Editing a minibinder against cytochrome c

The target is cytochrome c from Pseudomonadota.

Target sequence: MNGLAAIVVMLVPFSVAAQEADVNAGAARAAVCFSCHGEDGVSKNSTWPNLAGQNSKYLVKQMKDFRDGRRQDPTMEAMARPLSDDDIVNISAYYSSLGRGDSSSGQQNRRR

Starting binder sequence: SVMEELEELLKEVIELADELIELLKEIIKNVPGDDKKVKRYIAYFEAIRDYAIIAYKIAKSEDEKFKKIVIKVFKPIIKNMKYAKKLLEKELQ

Modelled complex:
Amino acid sequence: MNGLAAIVVMLVPFSVAAQEADVNAGAARAAVCFSCHGEDGVSKNSTWPNLAGQNSKYLVKQMKDFRDGRRQDPTMEAMARPLSDDDIVNISAYYSSLGRGDSSSGQQNRRR
Amino acid sequence: SVMEELEELLKEVIELADELIELLKEIIKNVPGDDKKVKRYIAYFEAIRDYAIIAYKIAKSEDEKFKKIVIKVFKPIIKNMKYAKKLLEKELQ
Repeated sequence: MNGLAAIVVMLVPFSVAAQEADVNAGAARAAVCFSCHGEDGVSKNSTWPNLAGQNSKYLVKQMKDFRDGRRQDPTMEAMARPLSDDDIVNISAYYSSLGRGDSSSGQQNRRR
Repeated sequence: SVMEELEELLKEVIELADELIELLKEIIKNVPGDDKKVKRYIAYFEAIRDYAIIAYKIAKSEDEKFKKIVIKVFKPIIKNMKYAKKLLEKELQ
């Protein structure tokens, strides 16, 4: 983070940078992910994690790490390989937006 | 060969995606009202096609492990696309 970016954040253009993550574009680009991780981010198989509501920056890091070989899983390494940086950012935003405030396991009424 | 199998599979995925997109566009023309769900499916198949095109382009430079995994992942995807095609053709009858 440099001094120019700090000034811009205080005014308006940093909100423009936040707009580069596009949840709607991510929903479409995530279509190849649906067979394993689900359209709703709920995995079809216990060997694959749920992605719904996961922190967007964590998802970005994990997908880049798979693509670059820093995190090893043969399936995700191969599947991340064709993804662009924009794909990764947008897919991450999409899955992060799913169920973020929805925690059925944490609902107070059910625990009572 | 694994490379030949991958190329055939990805080529079929791309062709099937194009067919599905055209069927969905025909549904929009023939079904008055809400087309947002149909447009969402068009975007899904466009994304799958685009991914398959890139995977096809990089396949020759990738190792055998990459090729086998992409084949394994895309087999159920293409099976679902063929099923979707049957449903869409039935809808247009």

All structures and effects described here are computed, not measured, so real binding may differ.

Step 1. What does E62Y/F66L do to the starting binder? Result: The pair is predicted to be harmful. Binder E62, in a loop, forms a salt bridge with target R81. Y62 still touches R81 and hydrogen bonds to the target's A78 backbone, but has no charge to offer. On helix 3, L66 keeps target A78 and trades R81 for P74. Both edits may loosen the hold on R81, and their effects cannot be separated.

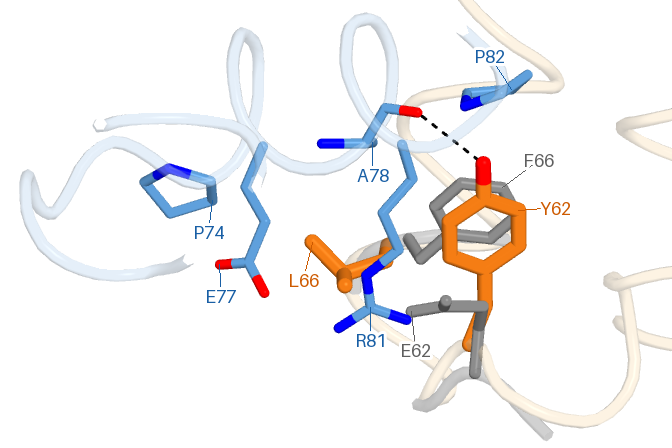
E62Y/F66L near target P74, A78 and R81, with the old binder laid onto the new pose; in close-ups, old side chains are gray, new ones orange and target residues blue. Throughout, dashed lines are the polar contacts of just the one model drawn; only those that persist from model to model count as bonds in the text.

Step 2. How does F74Y, on binder helix 3, fare? Result: Predicted affinity decreases sharply. Binder F74 only grazes target V32 and M79, yet the variant cannot be placed reliably on the target. The added hydroxyl may be unwelcome in these nonpolar surroundings.

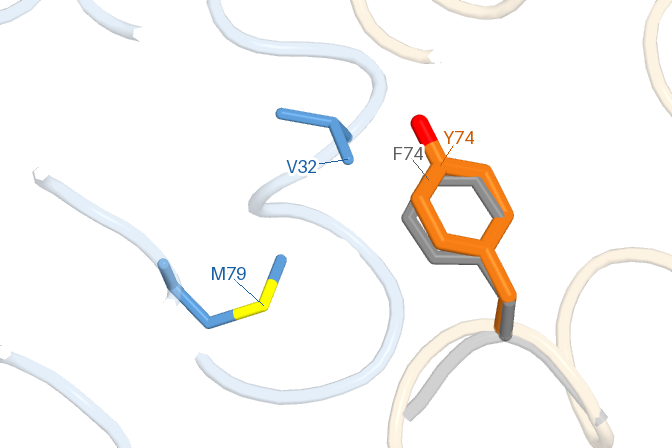
F74Y near target V32 and M79, with the variant laid onto the parent's pose.

Step 3. What happens with D50Q, on binder helix 2? Result: The variant underperforms in silico. Binder D50 forms a salt bridge with target R29, which neutral Q50 reduces to a hydrogen bond. This suggests that the negative charge itself matters.

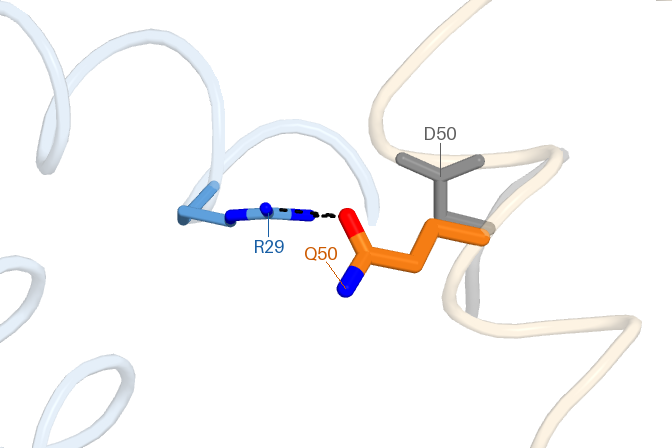
D50Q beside target R29.

Step 4. What is the effect of I77E, on binder helix 3? Result: It is expected to give a weaker binder. Binder I77 brushes target V32 and S35, while E77 brushes only S35. Such faint contacts explain little, though the new charge finds no partner on the target.

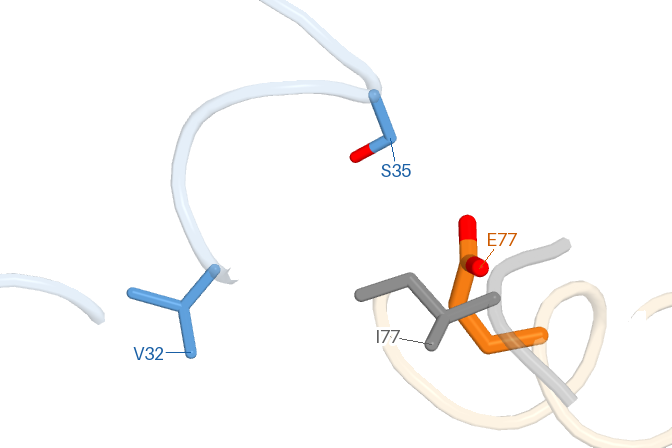
I77E near target V32 and S35.

Step 5. How does A55F, on binder helix 2, compare with the parent? Result: Predicted affinity decreases. Binder A55 just reaches target P82, whereas F55 lies against both M79 and P82. However, the pose shifts. Binder Y44 loses its contact with target A28 and its hydrogen bond to E39, and binder I58 leaves target R81. The ring seems to make room for itself at the expense of other contacts.

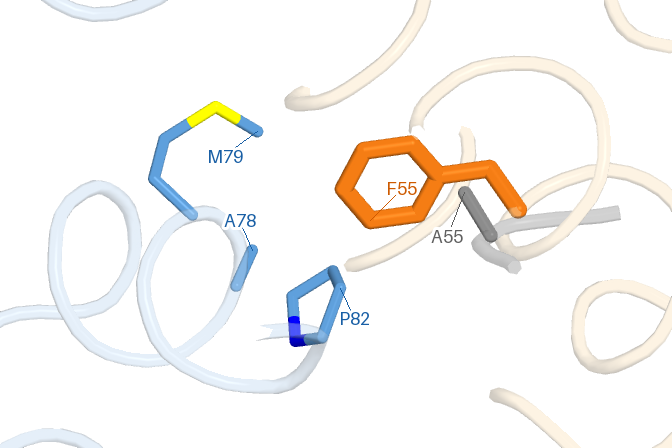
A55F near target A78, M79 and P82.

Step 6. What comes of E62W/I69S? Result: This variant is expected to be a much weaker binder, and its position on the target is uncertain. Tryptophan cannot reproduce the salt bridge from binder E62 to target R81. Small, polar serine is an unlikely substitute for binder I69, which covers target P74, T75 and A78 from helix 3. Either edit, or both, could be responsible.

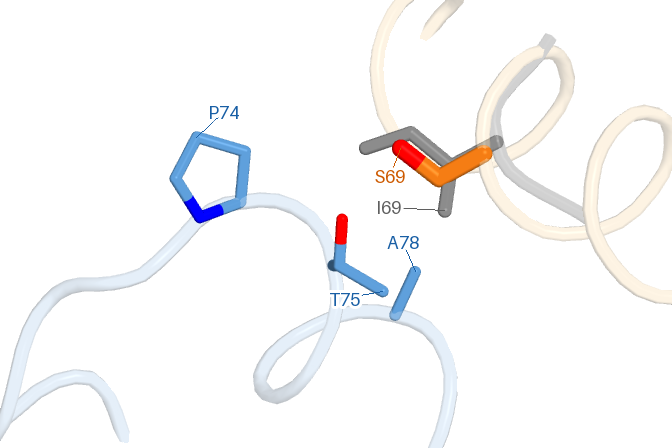
The I69S edit near target P74, T75 and A78, with the variant laid onto the parent's pose.

Step 7. What does Y51L do on binder helix 2? Result: It is predicted to be very harmful. Binder Y51 nestles among target V32, M79, P82 and L83 and hydrogen bonds to the M79 backbone. With leucine, no convincing bound arrangement emerges. Leucine is hydrophobic too, but probably lacks the reach and flat face to fill this patch.

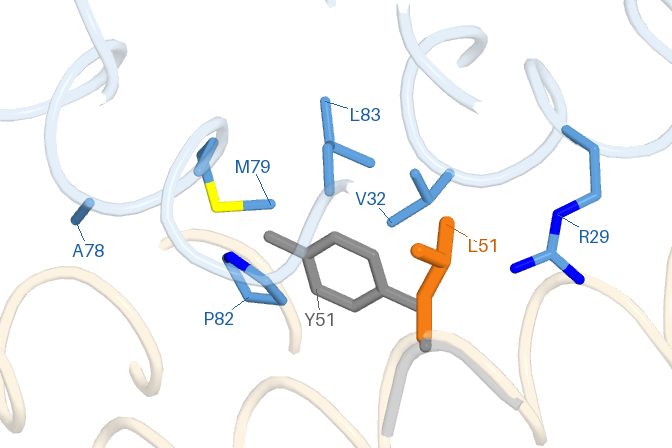
Y51L near target V32, M79, P82 and L83, with the variant laid onto the parent's pose.

Step 8. How does Y44Q/I48L, on binder helix 2, fare? Result: The pair outperforms in silico and becomes the parent. Binder Y44 touches target A28, A31, F34 and E39, with a hydrogen bond to E39; Q44 keeps only A31. Binder L48 retains the contact of I48 with target A31 and adds V32, while binder A47 gains target A28. The helix may sit better against these nonpolar residues, but neither edit can be credited alone.

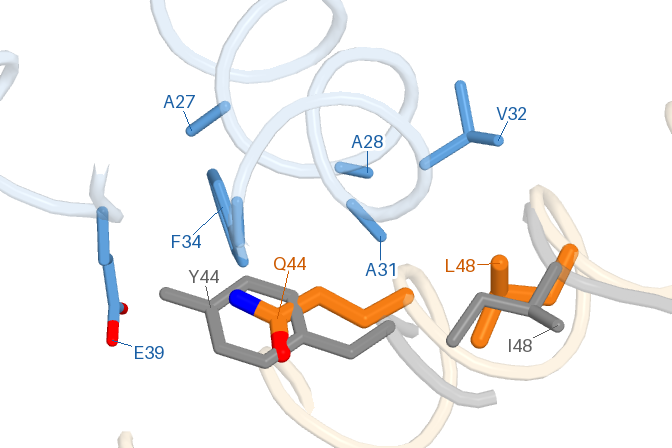
Y44Q/I48L near target A28, A31, V32, F34 and E39.

Step 9. What happens with I77L? Result: The variant is expected to be a weaker binder than the new parent. Neither isoleucine nor leucine at binder position 77 touches the target consistently here, so the contacts do not explain the loss.

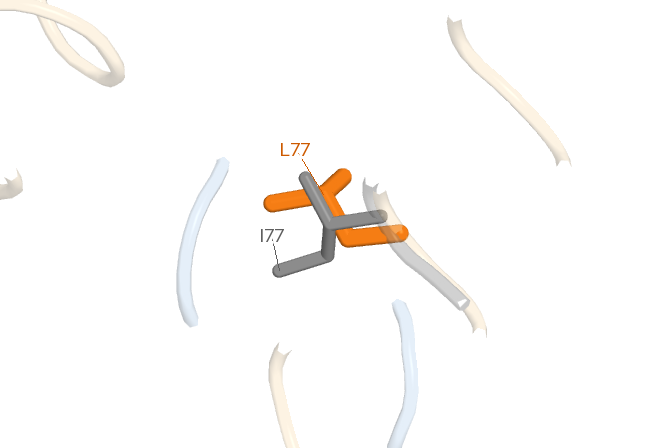
I77L, with no target residue close enough to be drawn.

Step 10. What is the effect of A47Q, on binder helix 2? Result: Predicted affinity decreases greatly. Binder A47 rests against target A28 and R29. Q47 keeps both and adds hydrogen bonds to R29 through its side chain and backbone. These contacts do not account for the outcome, although a longer side chain might crowd a spot suited to alanine.

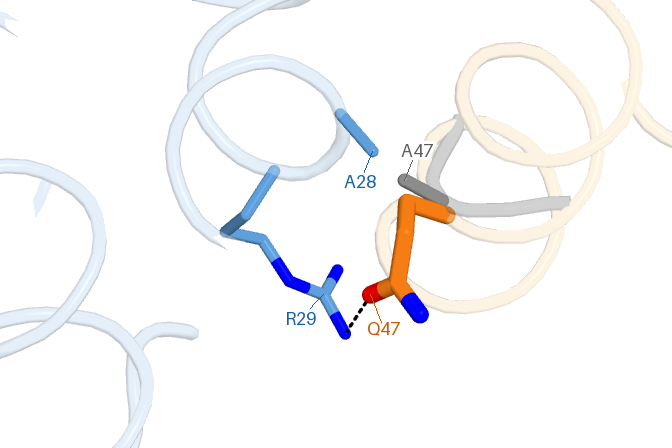
A47Q beside target A28 and R29, with the old binder laid onto the new pose.

Step 11. What does R40L do on binder helix 2? Result: It is predicted to be helpful and joins Y44Q/I48L in the parent. Binder R40 has no lasting contact with the target, whereas L40 settles against target A27. Binder Q44 also gains a hydrogen bond to the A27 backbone, though binder A47 loses target A28. A nonpolar side chain against the alanine plausibly anchors this end of the helix.

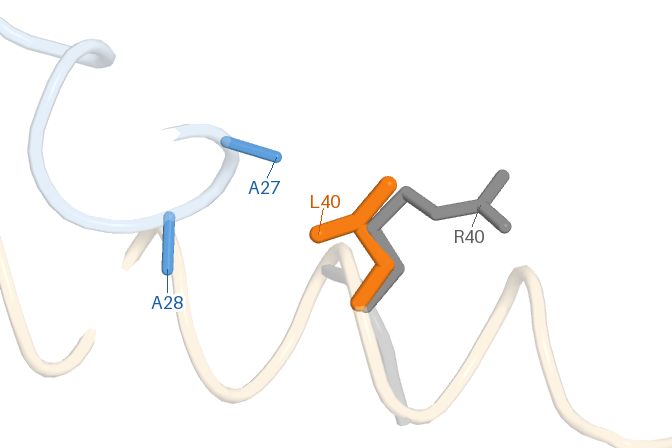
R40L near target A27 and A28.

Step 12. How does Y51F compare with the parent? Result: It is predicted to be harmless but no better, and is not kept. Binder F51 still meets target V32, M79, P82 and L83. The hydrogen bond to the M79 backbone goes, as does the contact of binder F66 with target R81. Together with Y51L, this suggests that the aromatic ring matters more than the hydroxyl.

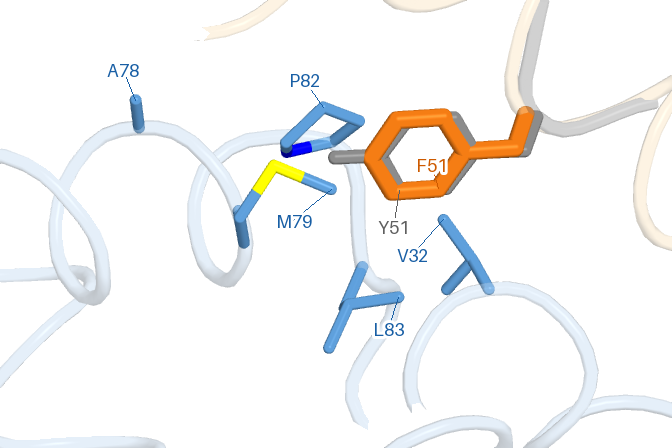
Y51F near target V32, M79, P82 and L83.

Step 13. What comes of V73W, on binder helix 3? Result: The variant underperforms badly in silico. Binder V73 leans on target M79, but with tryptophan the model finds no dependable way to seat the binder. The large ring system probably does not fit where compact valine does.

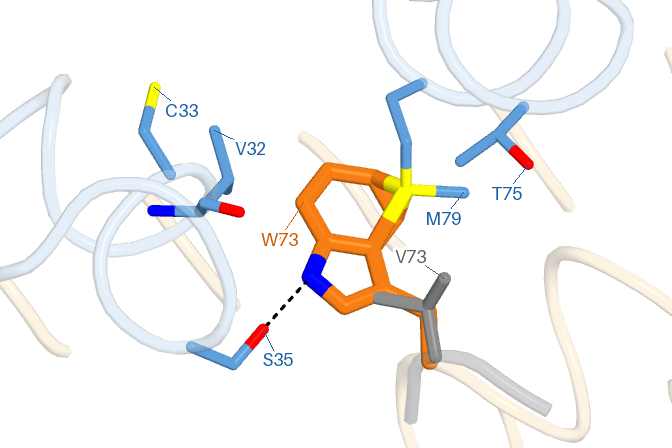
V73W near target V32, T75 and M79, with the variant laid onto the parent's pose.

Step 14. How does E22A/I77L fare? Result: Predicted affinity decreases. Binder position 22, on helix 1, has no regular contact with the target before or after. In this parent, binder I77 lightly touches target V32 and S35, and L77 does not. That small difference cannot tell us how much each edit contributes.

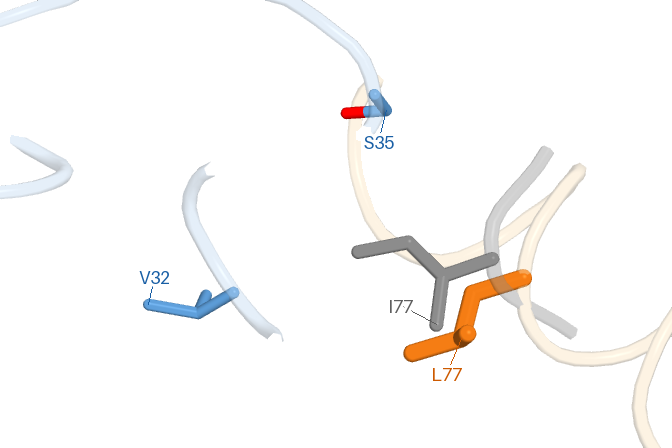
The I77L edit of E22A/I77L, near target V32 and S35.

Step 15. What does I77L do alone in this parent? Result: It is predicted to be harmful, so E22A is not needed to explain step 14. The light touch on target V32 and S35 again disappears. Since leucine also underperforms in step 9, where there is no such contact to lose, isoleucine's shape may matter within the binder itself.

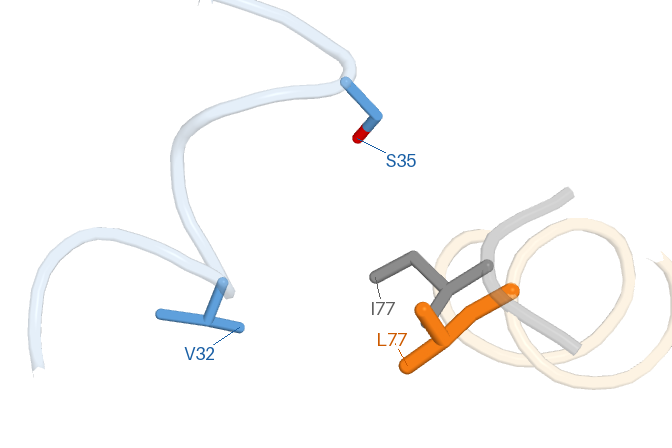
I77L alone, near target V32 and S35.

Step 16. What is the effect of Y51F/E91A? Result: Predicted affinity is about unchanged, and the parent stays. Binder F51 again keeps target V32, M79, P82 and L83 without the hydrogen bond. Binder position 91, on helix 3, does not engage the target steadily as either residue, consistent with an outcome like that of Y51F alone.

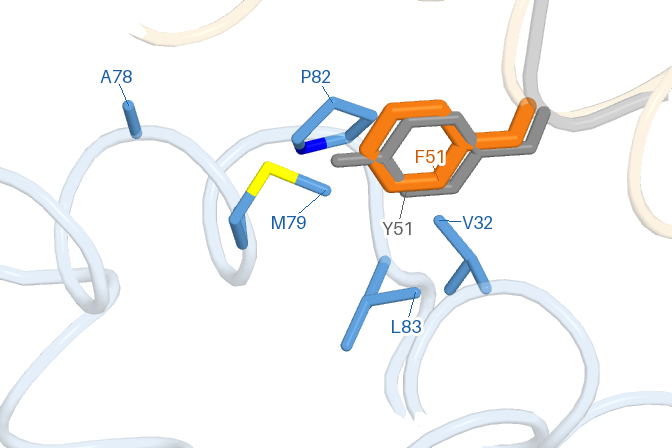
The Y51F edit of Y51F/E91A, near target V32, M79, P82 and L83.

The best design overall carries R40L/Y44Q/I48L. It is expected to be a much stronger binder than the start, and its interface is predicted with confidence.

Final binder sequence: SVMEELEELLKEVIELADELIELLKEIIKNVPGDDKKVKLYIAQFEALRDYAIIAYKIAKSEDEKFKKIVIKVFKPIIKNMKYAKKLLEKELQ

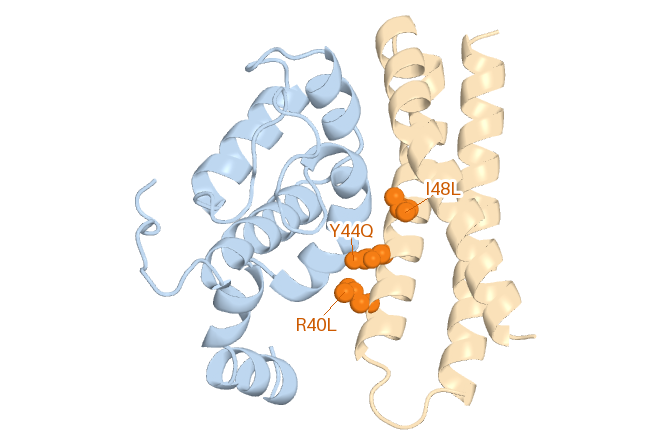
The final complex, with the target pale blue, the binder pale orange and the side chains that differ from the start as orange spheres.

What does this target want from a binder? The predictions favor a mostly nonpolar face on helices 2 and 3, with an aromatic ring, tyrosine or phenylalanine, at binder position 51 against target V32, M79, P82 and L83. They favor leucine at binder position 40 against target A27, and binder Q44 with L48, tested only together, along target A27, A28, A31, V32 and F34. Binder I54, I58, K65, F66 and I69 cover the target's surface between P74 and P82, though none is tested alone. Acidic side chains appear to suit the target's arginines: binder D50 for R29 and, on evidence from paired edits only, binder E62 for R81.

The predictions also favor keeping binder A47, A55 and V73 small, and leaving F74 and I77 in place despite their modest contacts. They argue against bulk at those small positions, a hydroxyl on the ring at 74, a neutral replacement for D50 and loss of the ring at 51. As A55F and A47Q show, an edit can add local contacts and still lower predicted affinity.